Q: The target is the ATP-dependent Clp protease adapter protein ClpS, from Cyanobacteriota.

Target sequence: MSVETLEKRSVVRKPAPRYRVLLHNDDFNTMEYVVQVLIQTVAGMTQPQAVSIMMEAHTNGMALVITCAQEHAEFYCETLKNHGLSSTIEPDE

Starting nanobody, numbered sequentially: QVQLQESGGGLVQAGGSLRLSCAASGNPYDLLALGWYRQAPGKEREFVAAIITDGKAYYADSVKGRFTISRDNAKNTVYLQMNSLKPEDTAVYYCASLLSGYWGQGTQVTVSS

The predicted pose of the binder on its target:
Amino acid sequence: MSVETLEKRSVVRKPAPRYRVLLHNDDFNTMEYVVQVLIQTVAGMTQPQAVSIMMEAHTNGMALVITCAQEHAEFYCETLKNHGLSSTIEPDE
Amino acid sequence: QVQLQESGGGLVQAGGSLRLSCAASGNPYDLLALGWYRQAPGKEREFVAAIITDGKAYYADSVKGRFTISRDNAKNTVYLQMNSLKPEDTAVYYCASLLSGYWGQGTQVTVSS
């Protein structure tokens, strides 16, 4: 009678990939509207943070809004687009 | 209501300097982002510079390295130091509250060649 030895294997977990949510400049929305949408969309965003993001997009063409898990980044990006803003996501490498 | 009062405009030779001032008053929201726009005759108003209450500043590409914006939050006064002036900088310069969309009466800057 033979007894088989169970092989134990360790599973190496990798951190879940993070994504950057980007805001792009647009010429159609007022600065106030952009700031208000950022504050209401991104939890914990302050008025100065939203103004900085809006100004960075306005002057440099794009700005980082937040870095987060893919599902949250997709939600933020779609929500910004549904409010008429220009947004994309990309991997945070 | 936001109040914006510009001063410091004038005539200067190319290569010279001017410093514009803007005394601002209003509720804190209207003072969060203050800045300068300019308009030359027959042209659309264009962004020049802005500064946020935390001191972070933003510039149009055409003025980077030549203009410096600053603010004194205790006095709610914004300054635009304009160096290495060029004839193409000739315009009416307006102080603005960026989030409220209000801007002042303007101050003329004329740069002769």
């Amino acid at each position: 009678m033979s007894v088989e030895t169970l092989e134990k294997r360790s599973v190496v977990r990798k951190p879940a990939p993070r994504y950057r949510v980007l805001l792009h400049n647009d010429d159609f929305n007022t600065m106030e509207y952009v700031v208000q949408v950022l504050i209401q969309t991104v939890a914990g965003m302050t008025q100065p943070q939203a103004v900085s993001i809006m100004m960075e997009a306005h002057t440099n063409g794009m700005a980082l809004v937040i870095t987060c898990a893919q599902e949250h980044a997709e939600f933020y990006c779609e929500t910004l687009k549904n409010h008429g803003l220009s947004s994309t996501i990309e991997p945070d490498e | 209501q936001v109040q914006l009062q510009e001063s410091g405009g004038g005539l200067v030779q190319a290569g010279g300097s001017l410093r514009l001032s803007c005394a601002a008053s209003g509720n804190p929201y209207d003072l969060l982002a203050l800045g300068w726009y300019r308009q030359a005759p027959g042209k659309e108003r264009e962004f020049v510079a802005a500064i946020i209450t935390d001191g972070k500043a933003y510039y149009a590409d055409s003025v980077k390295g030549r203009f410096t914006i600053s603010r004194d939050n205790a006095k709610n006064t914004v300054y635009l130091q304009m160096n290495s002036l060029k004839p193409e900088d000739t315009a009416v310069y307006y102080c603005a509250s960026l989030l409220s969309g209000y801007w002042g009466q303007g101050t003329q800057v004329t740069v002769s060649s």

A: All structures and binding outcomes here are computed predictions, not measurements.

Q: Does L98I, in CDR3, push the binder's predicted affinity up or down?

A: Neither, it seems. Leu98 packs against the target's Met31 and Met55, while isoleucine keeps only Met31. That loss appears to cost little, and the starting sequence remains the working design.

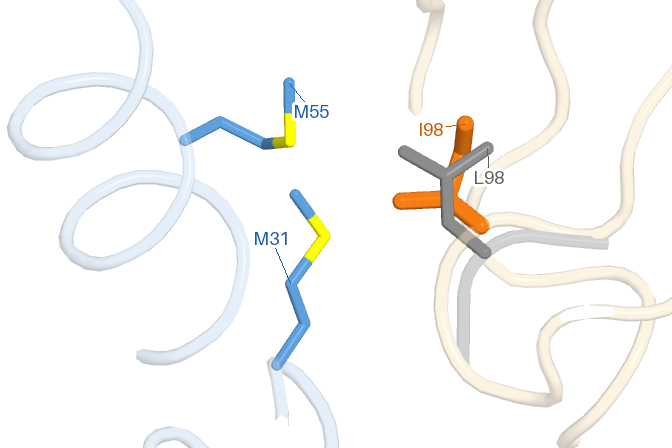
L98I beside target Met31 and Met55, with the old side chain gray, the new one orange and target residues blue. The close-ups each come from a single predicted structure, whose polar contacts are dashed; the text counts only contacts that most of the models share.

Q: Does Y29T, in CDR1, improve predicted binding?

A: No, it is a regression. Tyr29 rests against the target's Glu32, whereas the shorter threonine only grazes Gln47. The binder's Leu99 also shifts from target Met31 to Val35 and Val51, which apparently does not compensate.

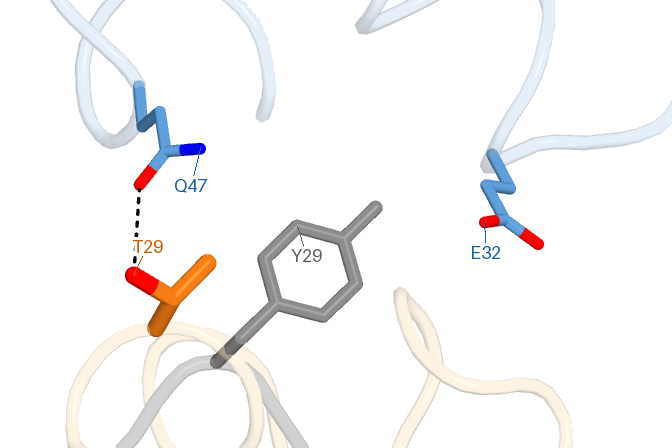
Y29T with target Glu32 and Gln47.

Q: True or false: L99K would boost predicted affinity.

A: False; it drops sharply. Leu99, in CDR3, lies against the target's Met31, and with lysine there is no reliable pose. A charge is probably unwelcome on this hydrophobic patch.

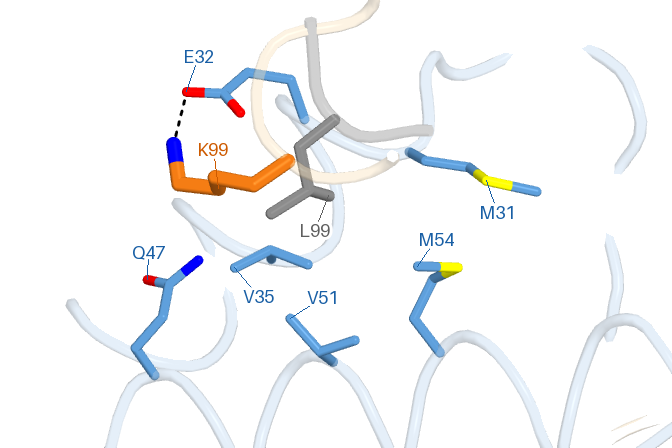
L99K amid target residues including Met31, Val35 and Val51.

Q: Should I expect Y58F, in CDR2, to leave binding intact or change it?

A: Change it, for the better, as modelled. Tyr58 hydrogen-bonds to the side chain and backbone of target Ser52 and packs against Met55 and Thr59. Phenylalanine gives up those bonds and lies against Ser52, Met55 and Glu56, while the binder's Lys56 now hydrogen-bonds to Ser52. The ring seems to matter more than its hydroxyl. This candidate becomes the working design.

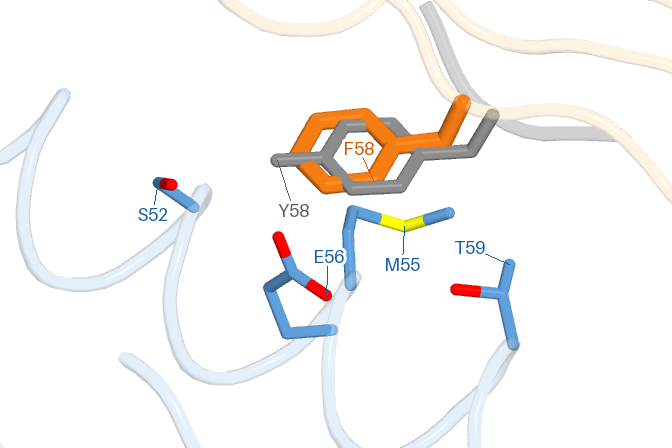
Y58F with target Ser52, Met55, Glu56 and Thr59.

Q: Does Y29N/L98I weaken or strengthen the predicted association?

A: It weakens it. In the working design, Tyr29 both packs against and hydrogen-bonds to target Glu32; asparagine merely brushes Gln47. Ile98 loosens the contacts with target Met31 and Met55, though Leu99 gains Val51. L98I alone was neutral earlier, so losing the tyrosine is the likelier cause.

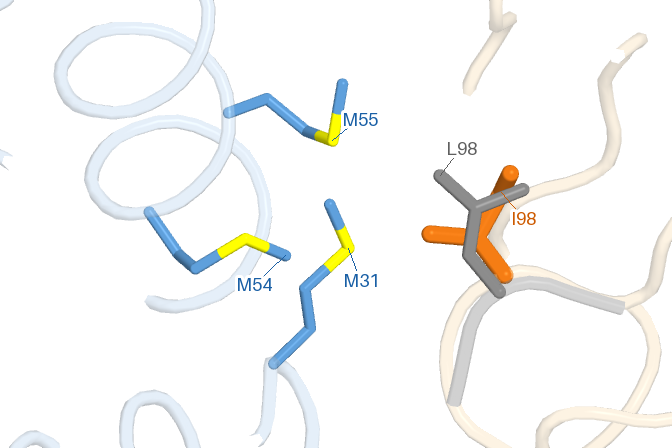
The L98I substitution of this pair, with target Met31, Met54 and Met55.

Q: What is your view of L32F, in CDR1: predicted affinity up or down?

A: Down. Leu32 sits against target Gln47 and Val51, and phenylalanine adds Pro48. Elsewhere, however, the binder's Ile52 loses target Ser52 and Leu99 loses Met31. The bulkier ring may gain its contact by unsettling the rest of the interface.

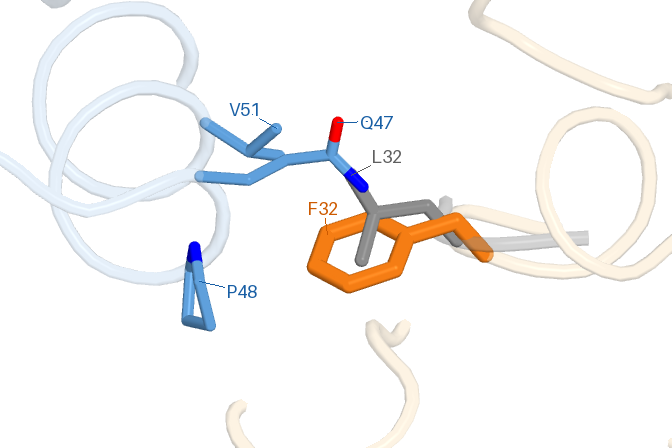
L32F with target Gln47, Pro48 and Val51.

Q: Is T53V/A57P, in CDR2, a predicted improvement?

A: Yes, and it becomes the working design. Binder residue 53 only skims target Pro48 before and after, and residue 57 has no lasting target contact either way, so contacts do not explain the gain. Proline might stiffen the loop, but neither substitution can be credited separately.

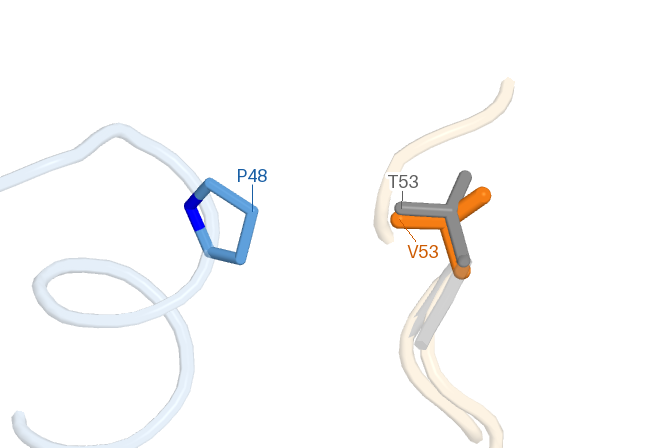
The T53V substitution of this pair, near target Pro48.

Q: True or false: Y29V would raise predicted affinity.

A: False; it falls steeply. Valine loses both the hydrogen bond and the packing with target Glu32 and scarcely reaches Gln47, although Leu32 picks up target Val51. Polar and nonpolar replacements alike lose Glu32, suggesting that tyrosine's reach is what counts.

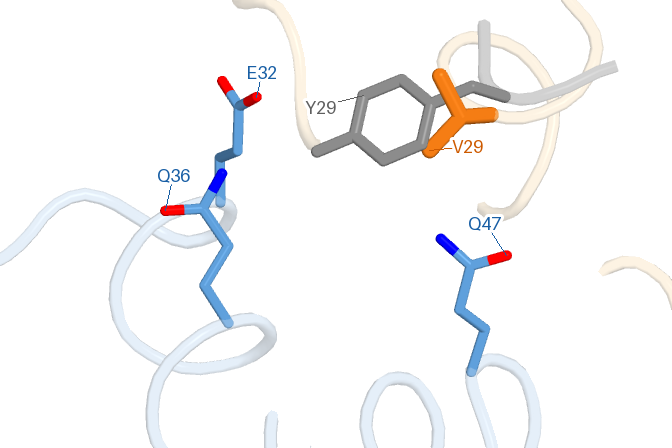
Y29V with target Glu32, Gln36 and Gln47.

Q: Should I expect F58N to preserve binding or alter it?

A: Alter it, much for the worse in the prediction. Phe58 covers target Ser52, Met55, Glu56 and Thr59, while the asparagine candidate finds no dependable pose. A small amide probably cannot replace a broad ring against this helical surface.

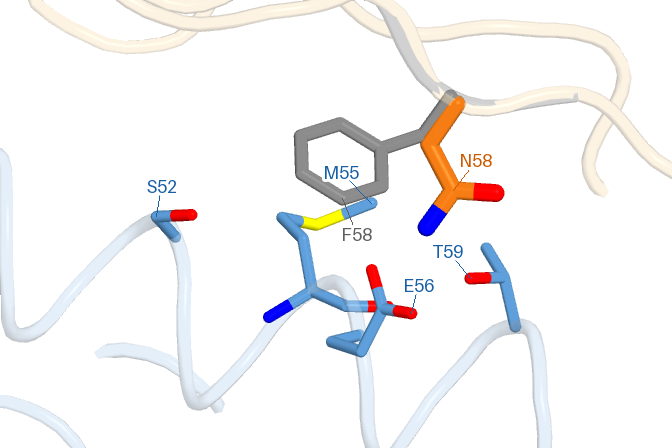
F58N laid onto the earlier design's pose, with target Ser52, Met55, Glu56 and Thr59.

Q: Does V53F/L99Y strengthen or weaken modelled binding?

A: It weakens it greatly. Val53 was just touching target Pro48 and Leu99 was packed against Met31; with both aromatics, the binder cannot be placed with confidence. Crowding is plausible, but either substitution could be responsible.

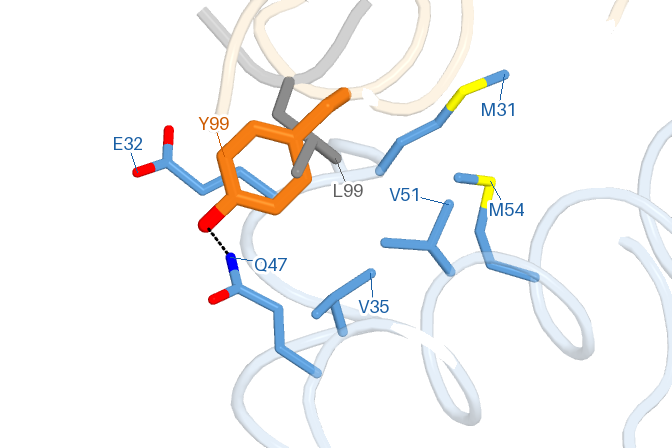
The L99Y substitution of this pair, amid target residues including Met31, Val35 and Val51.

Q: Would P28S, in CDR1, move predicted affinity up or down?

A: Neither way, apparently. Neither proline nor serine makes steady contact with the target, which may explain the tolerance. The binder's Leu32 gains target Val51 without clear benefit, and the working design keeps Pro28.

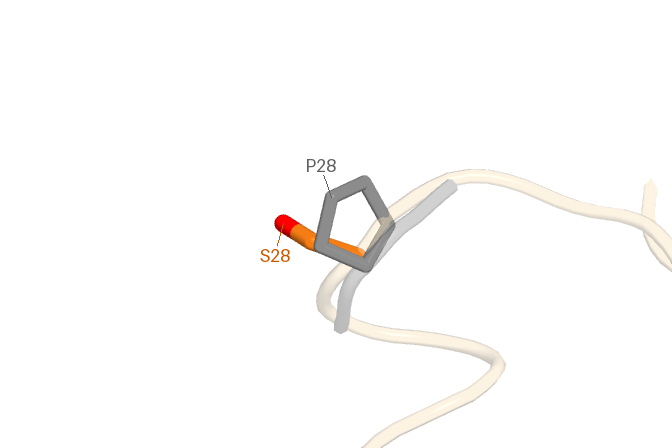
P28S, with no target residue close enough to draw.

Q: Does A33L, in CDR1, represent an improvement in predicted binding?

A: Yes. Ala33 hardly reaches target Val51, whereas leucine packs against both Val51 and Met55. The binder's Leu32 also gains Val51, while Leu98 gives up Met55. The longer side chain probably fills spare room over this hydrophobic patch, and it joins the working design.

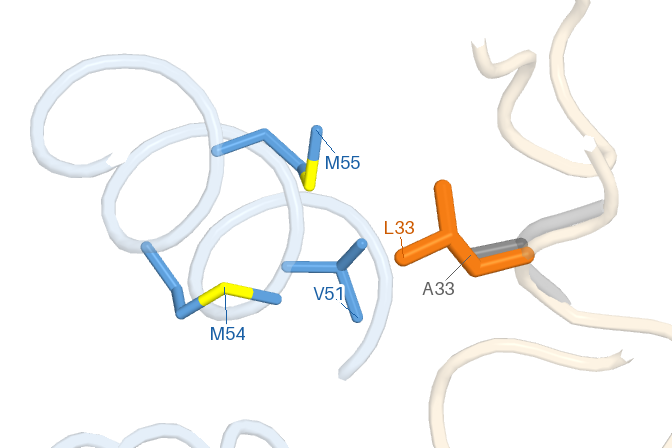
A33L with target Val51, Met54 and Met55.

Q: True or false: L32S/I52V would increase predicted affinity.

A: False; it goes down. Ser32 loses leucine's packing against target Gln47 and Val51, retaining only a glancing touch on Gln47. In CDR2, Val52 keeps target Val51 but trades Ser52 for Pro48. The binder's Lys56 also loses its hydrogen bond to Ser52 and the salt bridge it has been making with Glu56. Shrinking both side chains seems to loosen the fit, though their shares cannot be separated.

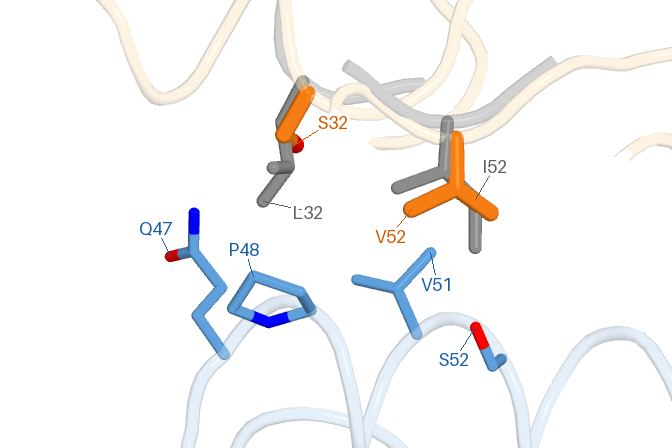
L32S/I52V with target Gln47, Pro48, Val51 and Ser52.

Q: Should I expect L33Q/F58Y to leave binding as it is, or change it?

A: Change it, with a large predicted loss. Leu33 was packed against target Val51 and Met55, and Phe58 against Ser52, Met55 and Glu56; now no convincing pose emerges. The starting design accommodated Tyr58, so a polar glutamine on the hydrophobic patch is the stronger suspect, but it is not tested alone.

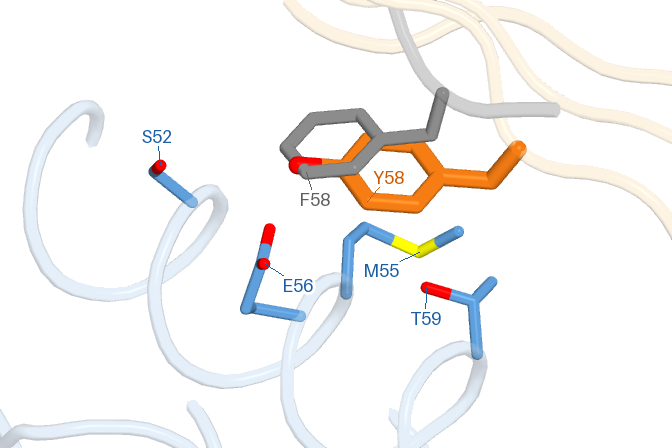
The F58Y substitution of this pair, with target Ser52, Met55, Glu56 and Thr59.

Q: With Leu33 now in place, does F58N weaken or strengthen the predicted association?

A: It weakens it severely. This time there is a pose, but asparagine keeps only target Met55, losing Ser52 and Glu56. A new hydrogen bond from the binder's Lys64 to target Asn60 does not appear to make up for the missing ring.

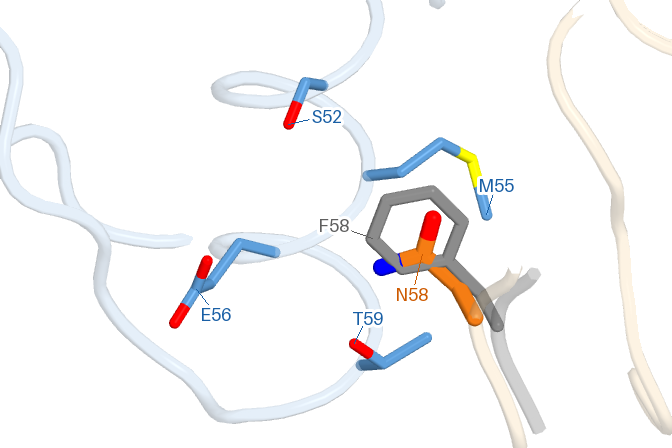
F58N with target Ser52, Met55, Glu56 and Thr59.

Q: Does A50E, in CDR2, send predicted affinity up or down?

A: Far down. Ala50 lightly touches target Met55. With glutamate the binder adopts a different pose, in which Glu50 packs against target Thr30 and Met31 and hydrogen-bonds to the Met31 backbone, but lies near the like charge of Glu32. The original pose probably cannot house a larger, charged group beside Met55.

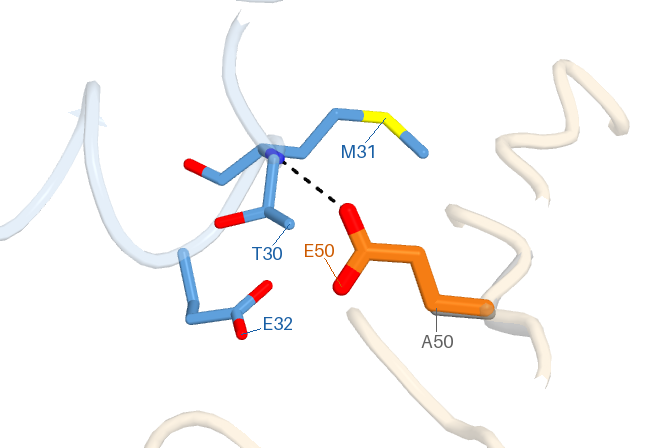
A50E with target Thr30, Met31 and Glu32, the old binder laid onto the new pose.

Q: Which design comes out best overall?

A: The one carrying A33L/T53V/A57P/Y58F. It is predicted to bind far better than the start, with a confidently modelled interface.

Final sequence: QVQLQESGGGLVQAGGSLRLSCAASGNPYDLLLLGWYRQAPGKEREFVAAIIVDGKPFYADSVKGRFTISRDNAKNTVYLQMNSLKPEDTAVYYCASLLSGYWGQGTQVTVSS

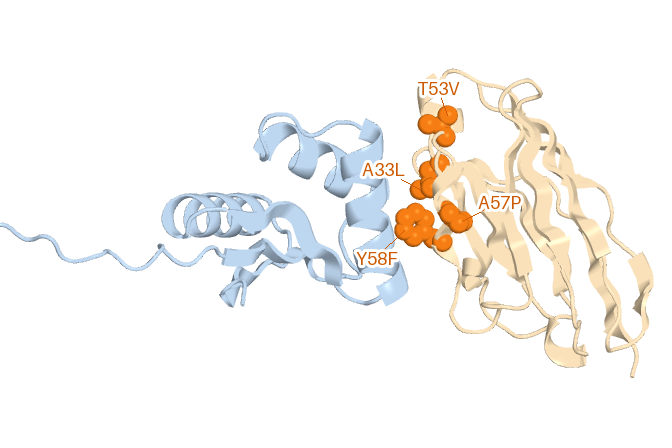
The final complex, with the target pale blue, the binder pale orange and side chains that differ from the start as orange spheres.

Q: What does this target want from a binder?

A: The predictions favor well-fitted hydrophobic cover for the target's Met31, Val51 and Met55. On the binder, that means leucines at 32 and 33 and isoleucine at 52 around Val51, with Leu98 and Leu99 against Met31; isoleucine is tolerated at 98 as a lone substitution. Position 58 does best with phenylalanine, which joins Leu33 and the framework's Phe47 on Met55.

Polar contacts complete the modelled interface: binder Tyr29 reaches target Glu32, and binder Lys56 engages target Ser52 and Glu56. Val53 and Pro57 are favored as a pair, for reasons that remain unclear.

The predictions argue against short side chains at 29, a small polar one at 58, lysine at 99, glutamate at 50 and extra bulk at 32. Shrinking 32 and 52 together, placing aromatics at both 53 and 99, and pairing Gln33 with Tyr58 are also disfavored. A new contact seems worthwhile only when the surrounding fit survives it.